Designing a minibinder for V-type ATP synthase subunit F

A phenylalanine, set just after a proline in a short helix, lay at the heart of a largely hydrophobic site. That site belonged to our target, bacterial V-type ATP synthase subunit F, and the binder was a three-helix protein of 91 residues.

Target sequence: MDTCRMAIIGDEETLLPFLALGVEVHPASDEKEAERIFARLTKSKELTVIFITERFYPTLKEEIDRIAYEPLPSVVLIPDVSGSRGFGLANIRATVKKAAGRDIIGEAKEE

Starting binder: NPVYYLPTDDIHLAAPLVVFIYELYLDLRKEIGEPKVLEKFLRKAAKQLHKFMKIANDNPDLTDEESEALAAEIAQEVVEDLEEVIEEANQ

Co-folded model of the target and the binder:
Amino acid sequence: MDTCRMAIIGDEETLLPFLALGVEVHPASDEKEAERIFARLTKSKELTVIFITERFYPTLKEEIDRIAYEPLPSVVLIPDVSGSRGFGLANIRATVKKAAGRDIIGEAKEE
Amino acid sequence: NPVYYLPTDDIHLAAPLVVFIYELYLDLRKEIGEPKVLEKFLRKAAKQLHKFMKIANDNPDLTDEESEALAAEIAQEVVEDLEEVIEEANQ
């Protein structure tokens, strides 16, 4: 049986929902710390998914690009808490329909 | 540090469910923002994610279509939990 281990690198404020969901949390207070954590996590090759907040993407972009051709880990970018859109309740149902259907599972990118 | 153990085929659905829950959490945080409300939602959402993981782990024979249907069902239950939490907060 293969294991699925998920981790997140992000600001401490962003990590609470991930901790609650059972994702391995790695707080980073600055870009240098995020870079050190990312290198450690990718070197171990034990993770299936690494979530990264958008704040740290510019710092990590080159390293993410280098591992993009490897089958694991998958790197997933997420918005910081400050970047939330706040669309309200009606829009939440529309987002669920899109995210829960085939769009979640790998709807092809659009140019 | 909790670790999830999933069959390989179901790994691709767990990450999208986590992202989905996170995006709902962000919307809830912006709309209501009360720590107790957020914690209640996260507790309920974590139970739904665990339910998905347990069913997938216990049923390694699910087809891709069946696994997708399960993920969609779980996501719908998360939305229902969110609606319940919002309704209780507005009382």

Every structure and outcome here was computed from models of the interface, and none was measured.

The phenylalanine was the target's F18. The binder's first helix lay across it, with V18 against the target's M6, F18 and F51, and Y22 against T14, P17, F18, I78 and P79. The binder's second helix covered the target's P17, A20 and L21, while its N-terminal loop ran along the target's own N-terminus. Each round made an edit to the running best, initially the starting binder.

We began with A72M, in the binder's third helix, where alanine had no steady contact. Given A72M, the model expected essentially unaltered binding, and the edit was dropped. The pose shifted, methionine reached the target's R93 and V96, and the binder's V18 met the target's L21. These extra contacts did not translate into an advantage.

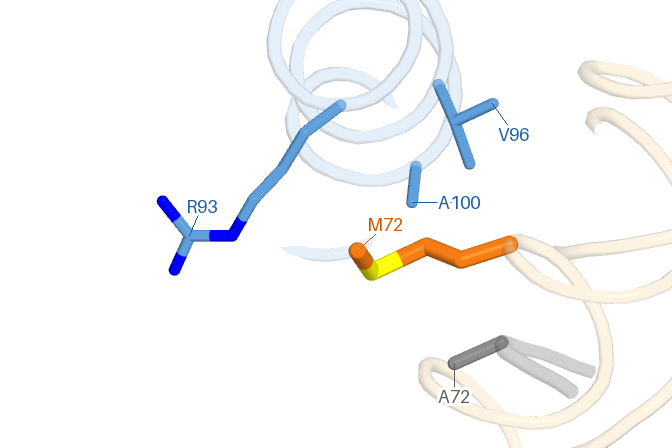
A72M near the target's R93, V96 and A100, with the old side chain gray, the new one orange and target residues blue. Only one of the repeated predictions is pictured each time, with dashes for its possible hydrogen bonds; the text goes by what most predictions agree on, which may be fewer bonds.

Next came F20Y, in the first helix, where phenylalanine grazed the target's V96. The mutation was predicted to spare affinity, and it was not kept. Tyrosine settled against V96 in a shifted pose, but its hydroxyl presumably had little to offer a nonpolar neighbor.

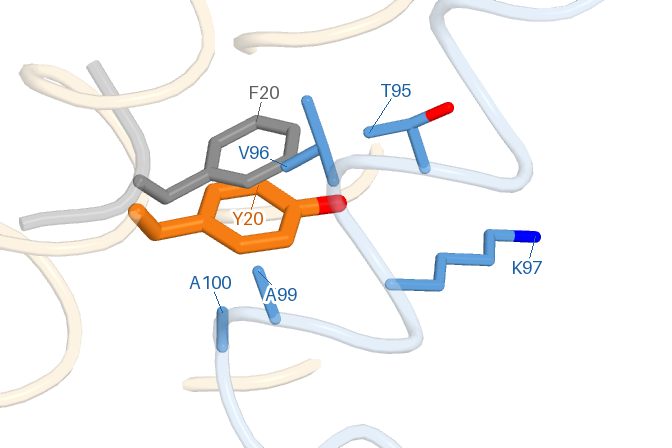
F20Y beside the target's T95, V96, K97, A99 and A100.

A14I changed a first-helix alanine that just brushed the target's M6. Given this edit, the binder was expected to bind no differently, so alanine stayed. Isoleucine packed against the target's C4 and M6, the pose moved, and the binder's L42 reached the target's L16. There seemed to be room for bulk here, but no reward.

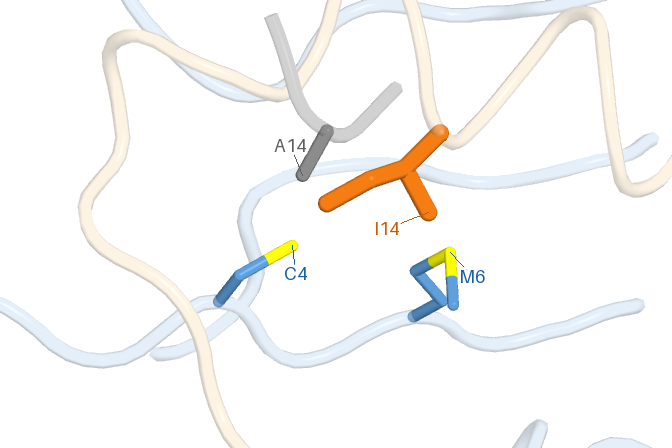
A14I with the target's C4 and M6.

L24Q replaced a first-helix leucine that had no lasting hold on the target. The result was likely on par with the running best, and we left it behind. Although the pose shifted, glutamine found no partner either, which may explain why polarity mattered so little.

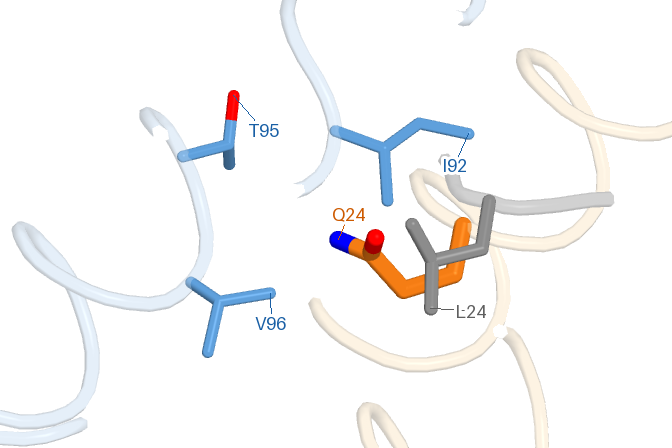
L24Q and the target's I92, T95 and V96.

Y5I lay in the binder's N-terminal loop, where tyrosine rested on the target's T3. Carrying Y5I, the binder was probably a stronger one, and it became the running best. In a shifted pose, isoleucine packed against the target's M1 and D2. The binder's L6 gained a backbone hydrogen bond to the target's D2, while its P7 and T8 met the target's M1 and L72, respectively. Isoleucine favors an extended backbone, and may have helped the two chain ends pair up.

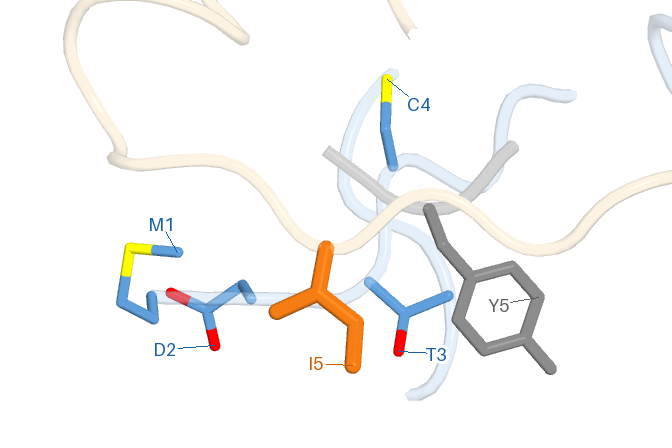
Y5I alongside the target's M1, D2, T3 and C4.

Q48N shortened a second-helix glutamine with no steady target contact. With Q48N, predicted binding came out about equal to the running best, so glutamine remained. Asparagine was likewise out of reach, and the binder's L49 slipped off the target's L21 at no evident cost.

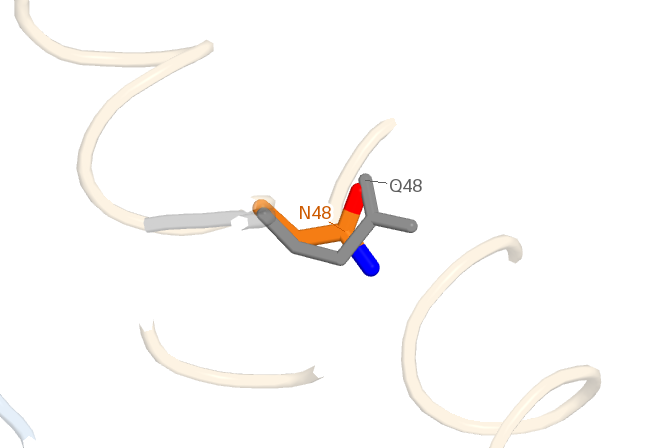
Q48N, with no target residue close enough to be drawn.

Q76E put a negative charge on the third helix, where glutamine had no regular partner. The model expected binding to be unaltered, and the edit was set aside. Glutamate only skimmed the target's R93 and I105, forming no salt bridge that might have rewarded the charge. The binder's K30 and E31 also let go of the target's G86 and G88.

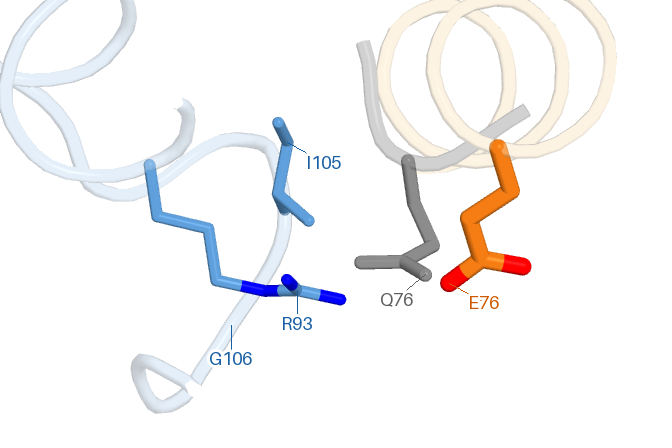
Q76E near the target's R93, I105 and G106.

K30A trimmed a first-helix lysine that leaned on the target's G86. This mutation left predicted affinity much as it was, and was not adopted. Alanine made no steady contact, and the binder's L49 lost the target's L21. The lysine's touch on the target loop was apparently dispensable.

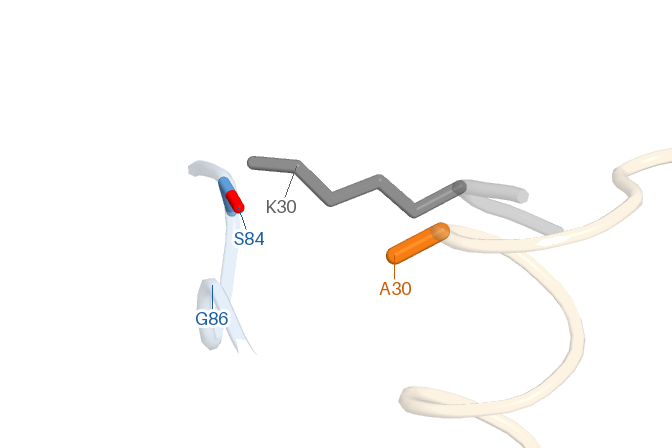
K30A with the target's S84 and G86.

E65A removed a charge from a third-helix position that did not engage the target. A binder given E65A would likely bind no differently, so the running best stood. Alanine made no contact either, as one might expect so far from the interface, though the binder's E31 came off the target's G88.

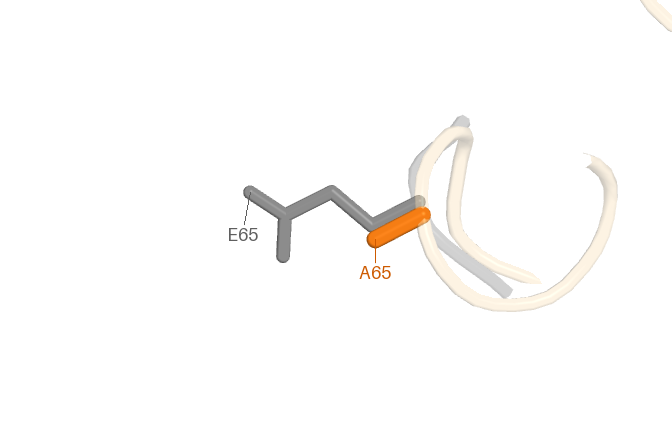
E65A, with no target residue near enough to show.

R29Y exchanged a first-helix arginine that, in the running best, only brushed the target's V81. This was likely a far poorer binder, and we discarded it. Tyrosine found no steady contact, and the binder's I11 lost the target's L72. Those changes hardly explained so large a drop. In the starting design, arginine had formed a salt bridge with the target's E13, so its charge may have mattered, although that bridge was not seen in the running best.

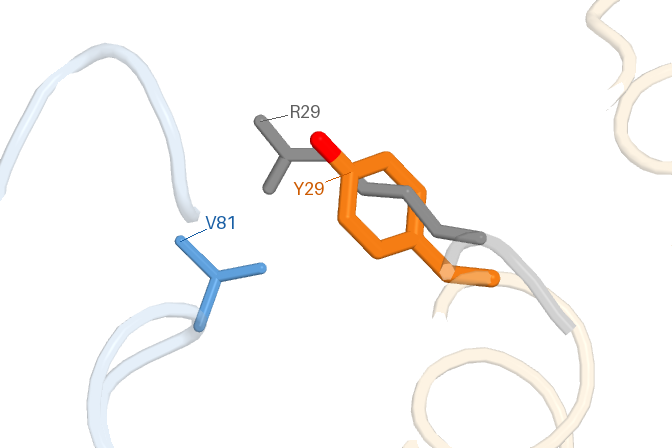
R29Y beside the target's V81.

E31I altered a first-helix glutamate lying against the target's G88. Carrying E31I, the binder was probably weaker than the running best, and glutamate was retained. Isoleucine made no steady contact, and the binder's K30 left the target's G86. Both contacts had vanished harmlessly with Q76E, so their loss was a poor explanation. Perhaps a branched, greasy side chain ill suited this end of the helix.

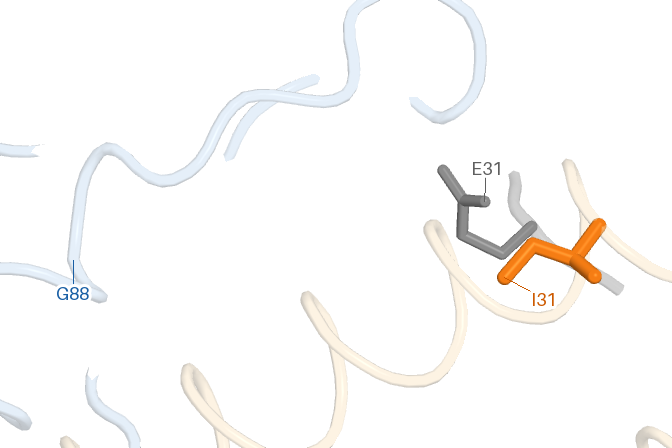
E31I and the target's G88.

L6V returned us to the binder's N-terminal loop, where leucine packed on the target's C4 and made a backbone hydrogen bond to D2. With L6V, modelled binding came out weaker, and the edit was rejected. Valine held neither contact, and the pose shifted. The binder's I5 and P7 lost the target's M1, its T8 lost L72, and its K30 drew near the like-charged R85 of the target. Leucine's longer reach probably anchored the loop.

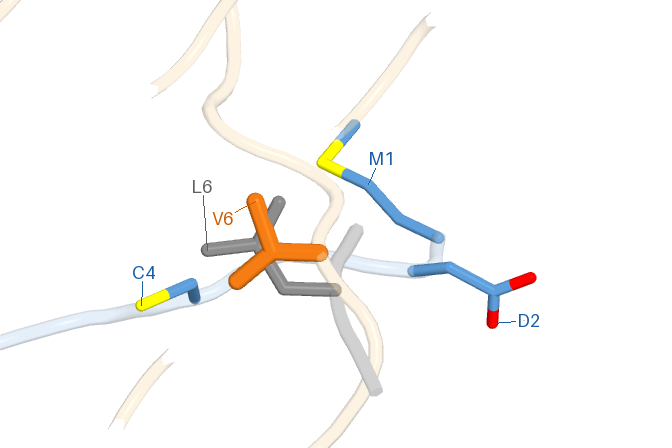
L6V with the target's M1, D2 and C4.

Q76H revisited the third-helix glutamine that had no steady partner. Given histidine, the model expected no real change in binding, and glutamine stayed. The ring merely grazed the target's I105. As with glutamate, the position seemed too peripheral to count.

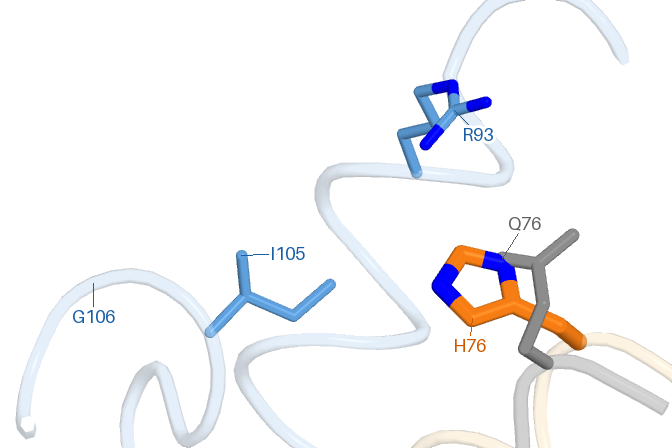
Q76H near the target's R93, I105 and G106.

I11V took a methyl group from a first-helix isoleucine nestled among the target's D2, C4, T48 and L72. The mutation was predicted to compromise affinity, so isoleucine was kept. Valine reached only C4 and T48. The binder's T8 traded packing on the target's L72 for a hydrogen bond to D2, its I5 lost D2, and its H12 lost a hydrogen bond to the backbone of the target's P71. Valine probably underfilled the pocket and unsettled its neighbors.

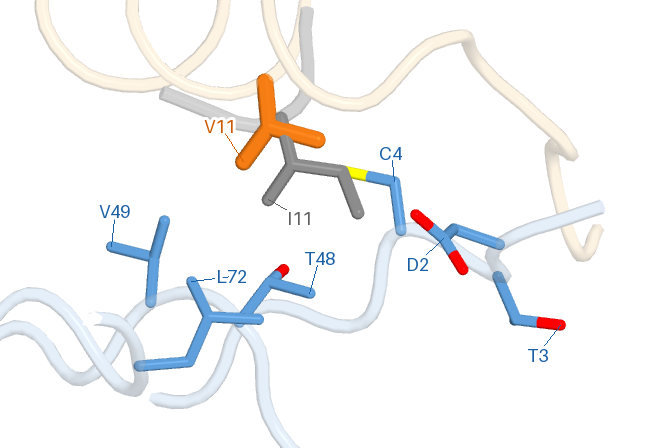
I11V among the target's D2, T3, C4, T48, V49 and L72.

L24M tried another side chain in place of the first-helix leucine that lacked a steady contact. The binder would likely bind about as before, and the edit was not carried forward. Methionine, like glutamine, stayed clear of the target. The binder's E23 gained the target's F87, while its K30, E31 and L82 lost the target's G86, G88 and I92, respectively, with no apparent net effect.

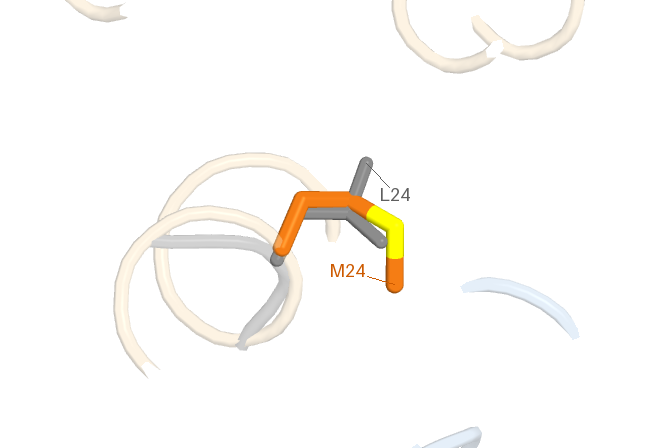
L24M, with the old binder laid onto the new pose and no target residue close enough to be drawn.

A72I enlarged the third-helix alanine, which by now lightly touched the target's I105. This binder was likely on par with the running best, so alanine remained. Isoleucine packed on the target's I104 and I105, but as with methionine, added bulk here seemed to buy nothing.

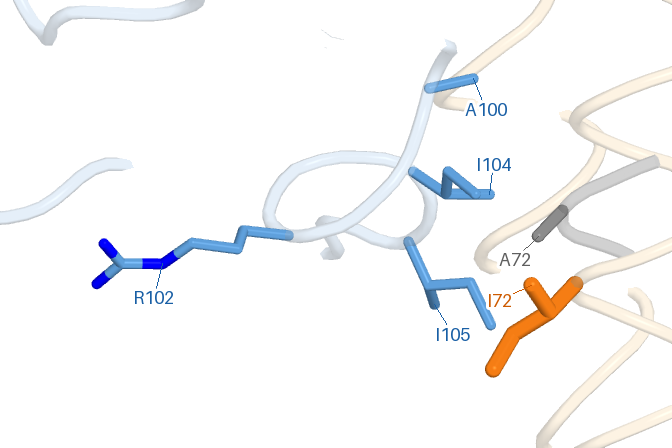
A72I with the target's A100, R102, I104 and I105.

V19I added a methyl group to a first-helix valine resting on the target's F51. Carrying V19I, the binder was probably much weaker, and valine stayed. Isoleucine touched the target's V76 as well as F51, but the binder's L6 lost its backbone bond to the target's D2, and its P7 and T8 lost M1 and L72. In a snug spot, the extra bulk may have nudged the helix enough to undo what came with Y5I.

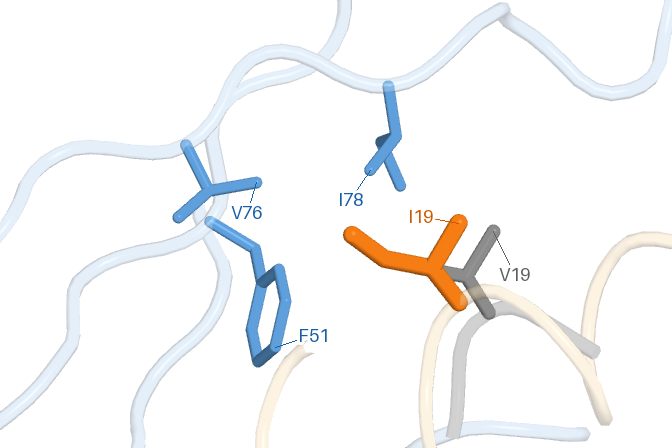
V19I against the target's F51, V76 and I78.

P16A replaced a first-helix proline with no steady target contact. With P16A, predicted binding came out stronger, making this the running best. Alanine packed on the target's I105, and the binder's V18 gained the target's L21, though its I11 lost L72 and its H12 lost the bond to P71. Alanine restores the backbone NH that proline lacks, so a more regular helix may have helped alongside the new packing.

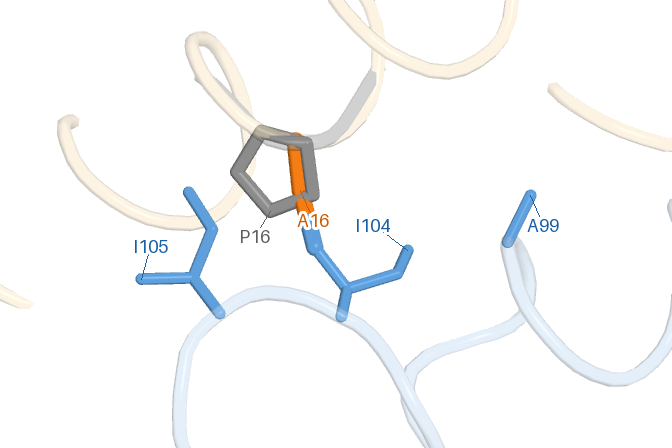
P16A near the target's A99, I104 and I105.

The best design overall thus carried Y5I + P16A. It was predicted to bind far better than the start, with a confidently modelled interface.

Final binder: NPVYILPTDDIHLAAALVVFIYELYLDLRKEIGEPKVLEKFLRKAAKQLHKFMKIANDNPDLTDEESEALAAEIAQEVVEDLEEVIEEANQ

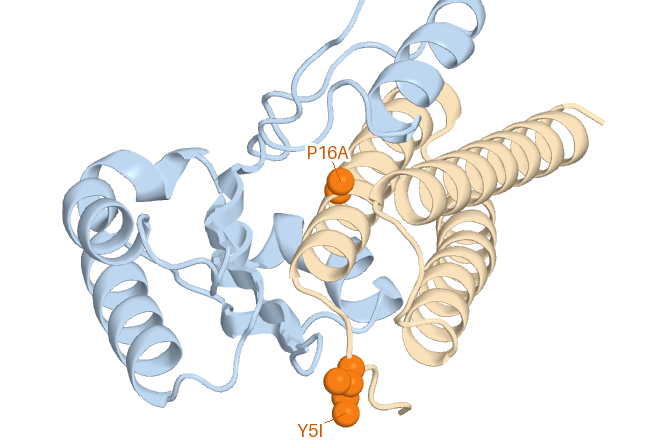
The final complex, with the target pale blue, the binder pale orange and the side chains that differ from the start as orange spheres.

So what did this target want? The predictions favored a closely fitted hydrophobic first helix: isoleucine at binder position 11 against the target's C4 and T48, valine at 19 on F51, and alanine rather than proline at 16, by I105. The binder's V18 and Y22 covered the target's F18, with Y22 also hydrogen bonding to the backbone of P79, and its L42, A46 and L49 covered the target's P17, A20 and L21, though none of these was varied. In the binder's loop, the models preferred isoleucine at 5 and leucine at 6, pairing with the target's N-terminus.

The predictions argued against shortening the binder's L6 or I11, enlarging V19, or swapping the charged R29 and E31 for tyrosine and isoleucine. They were indifferent to the edits tried at binder positions 14, 20, 24, 30, 48, 65, 72 and 76, even when these added contacts. What they favored was a precise fit along the first helix and a well-seated N-terminal loop.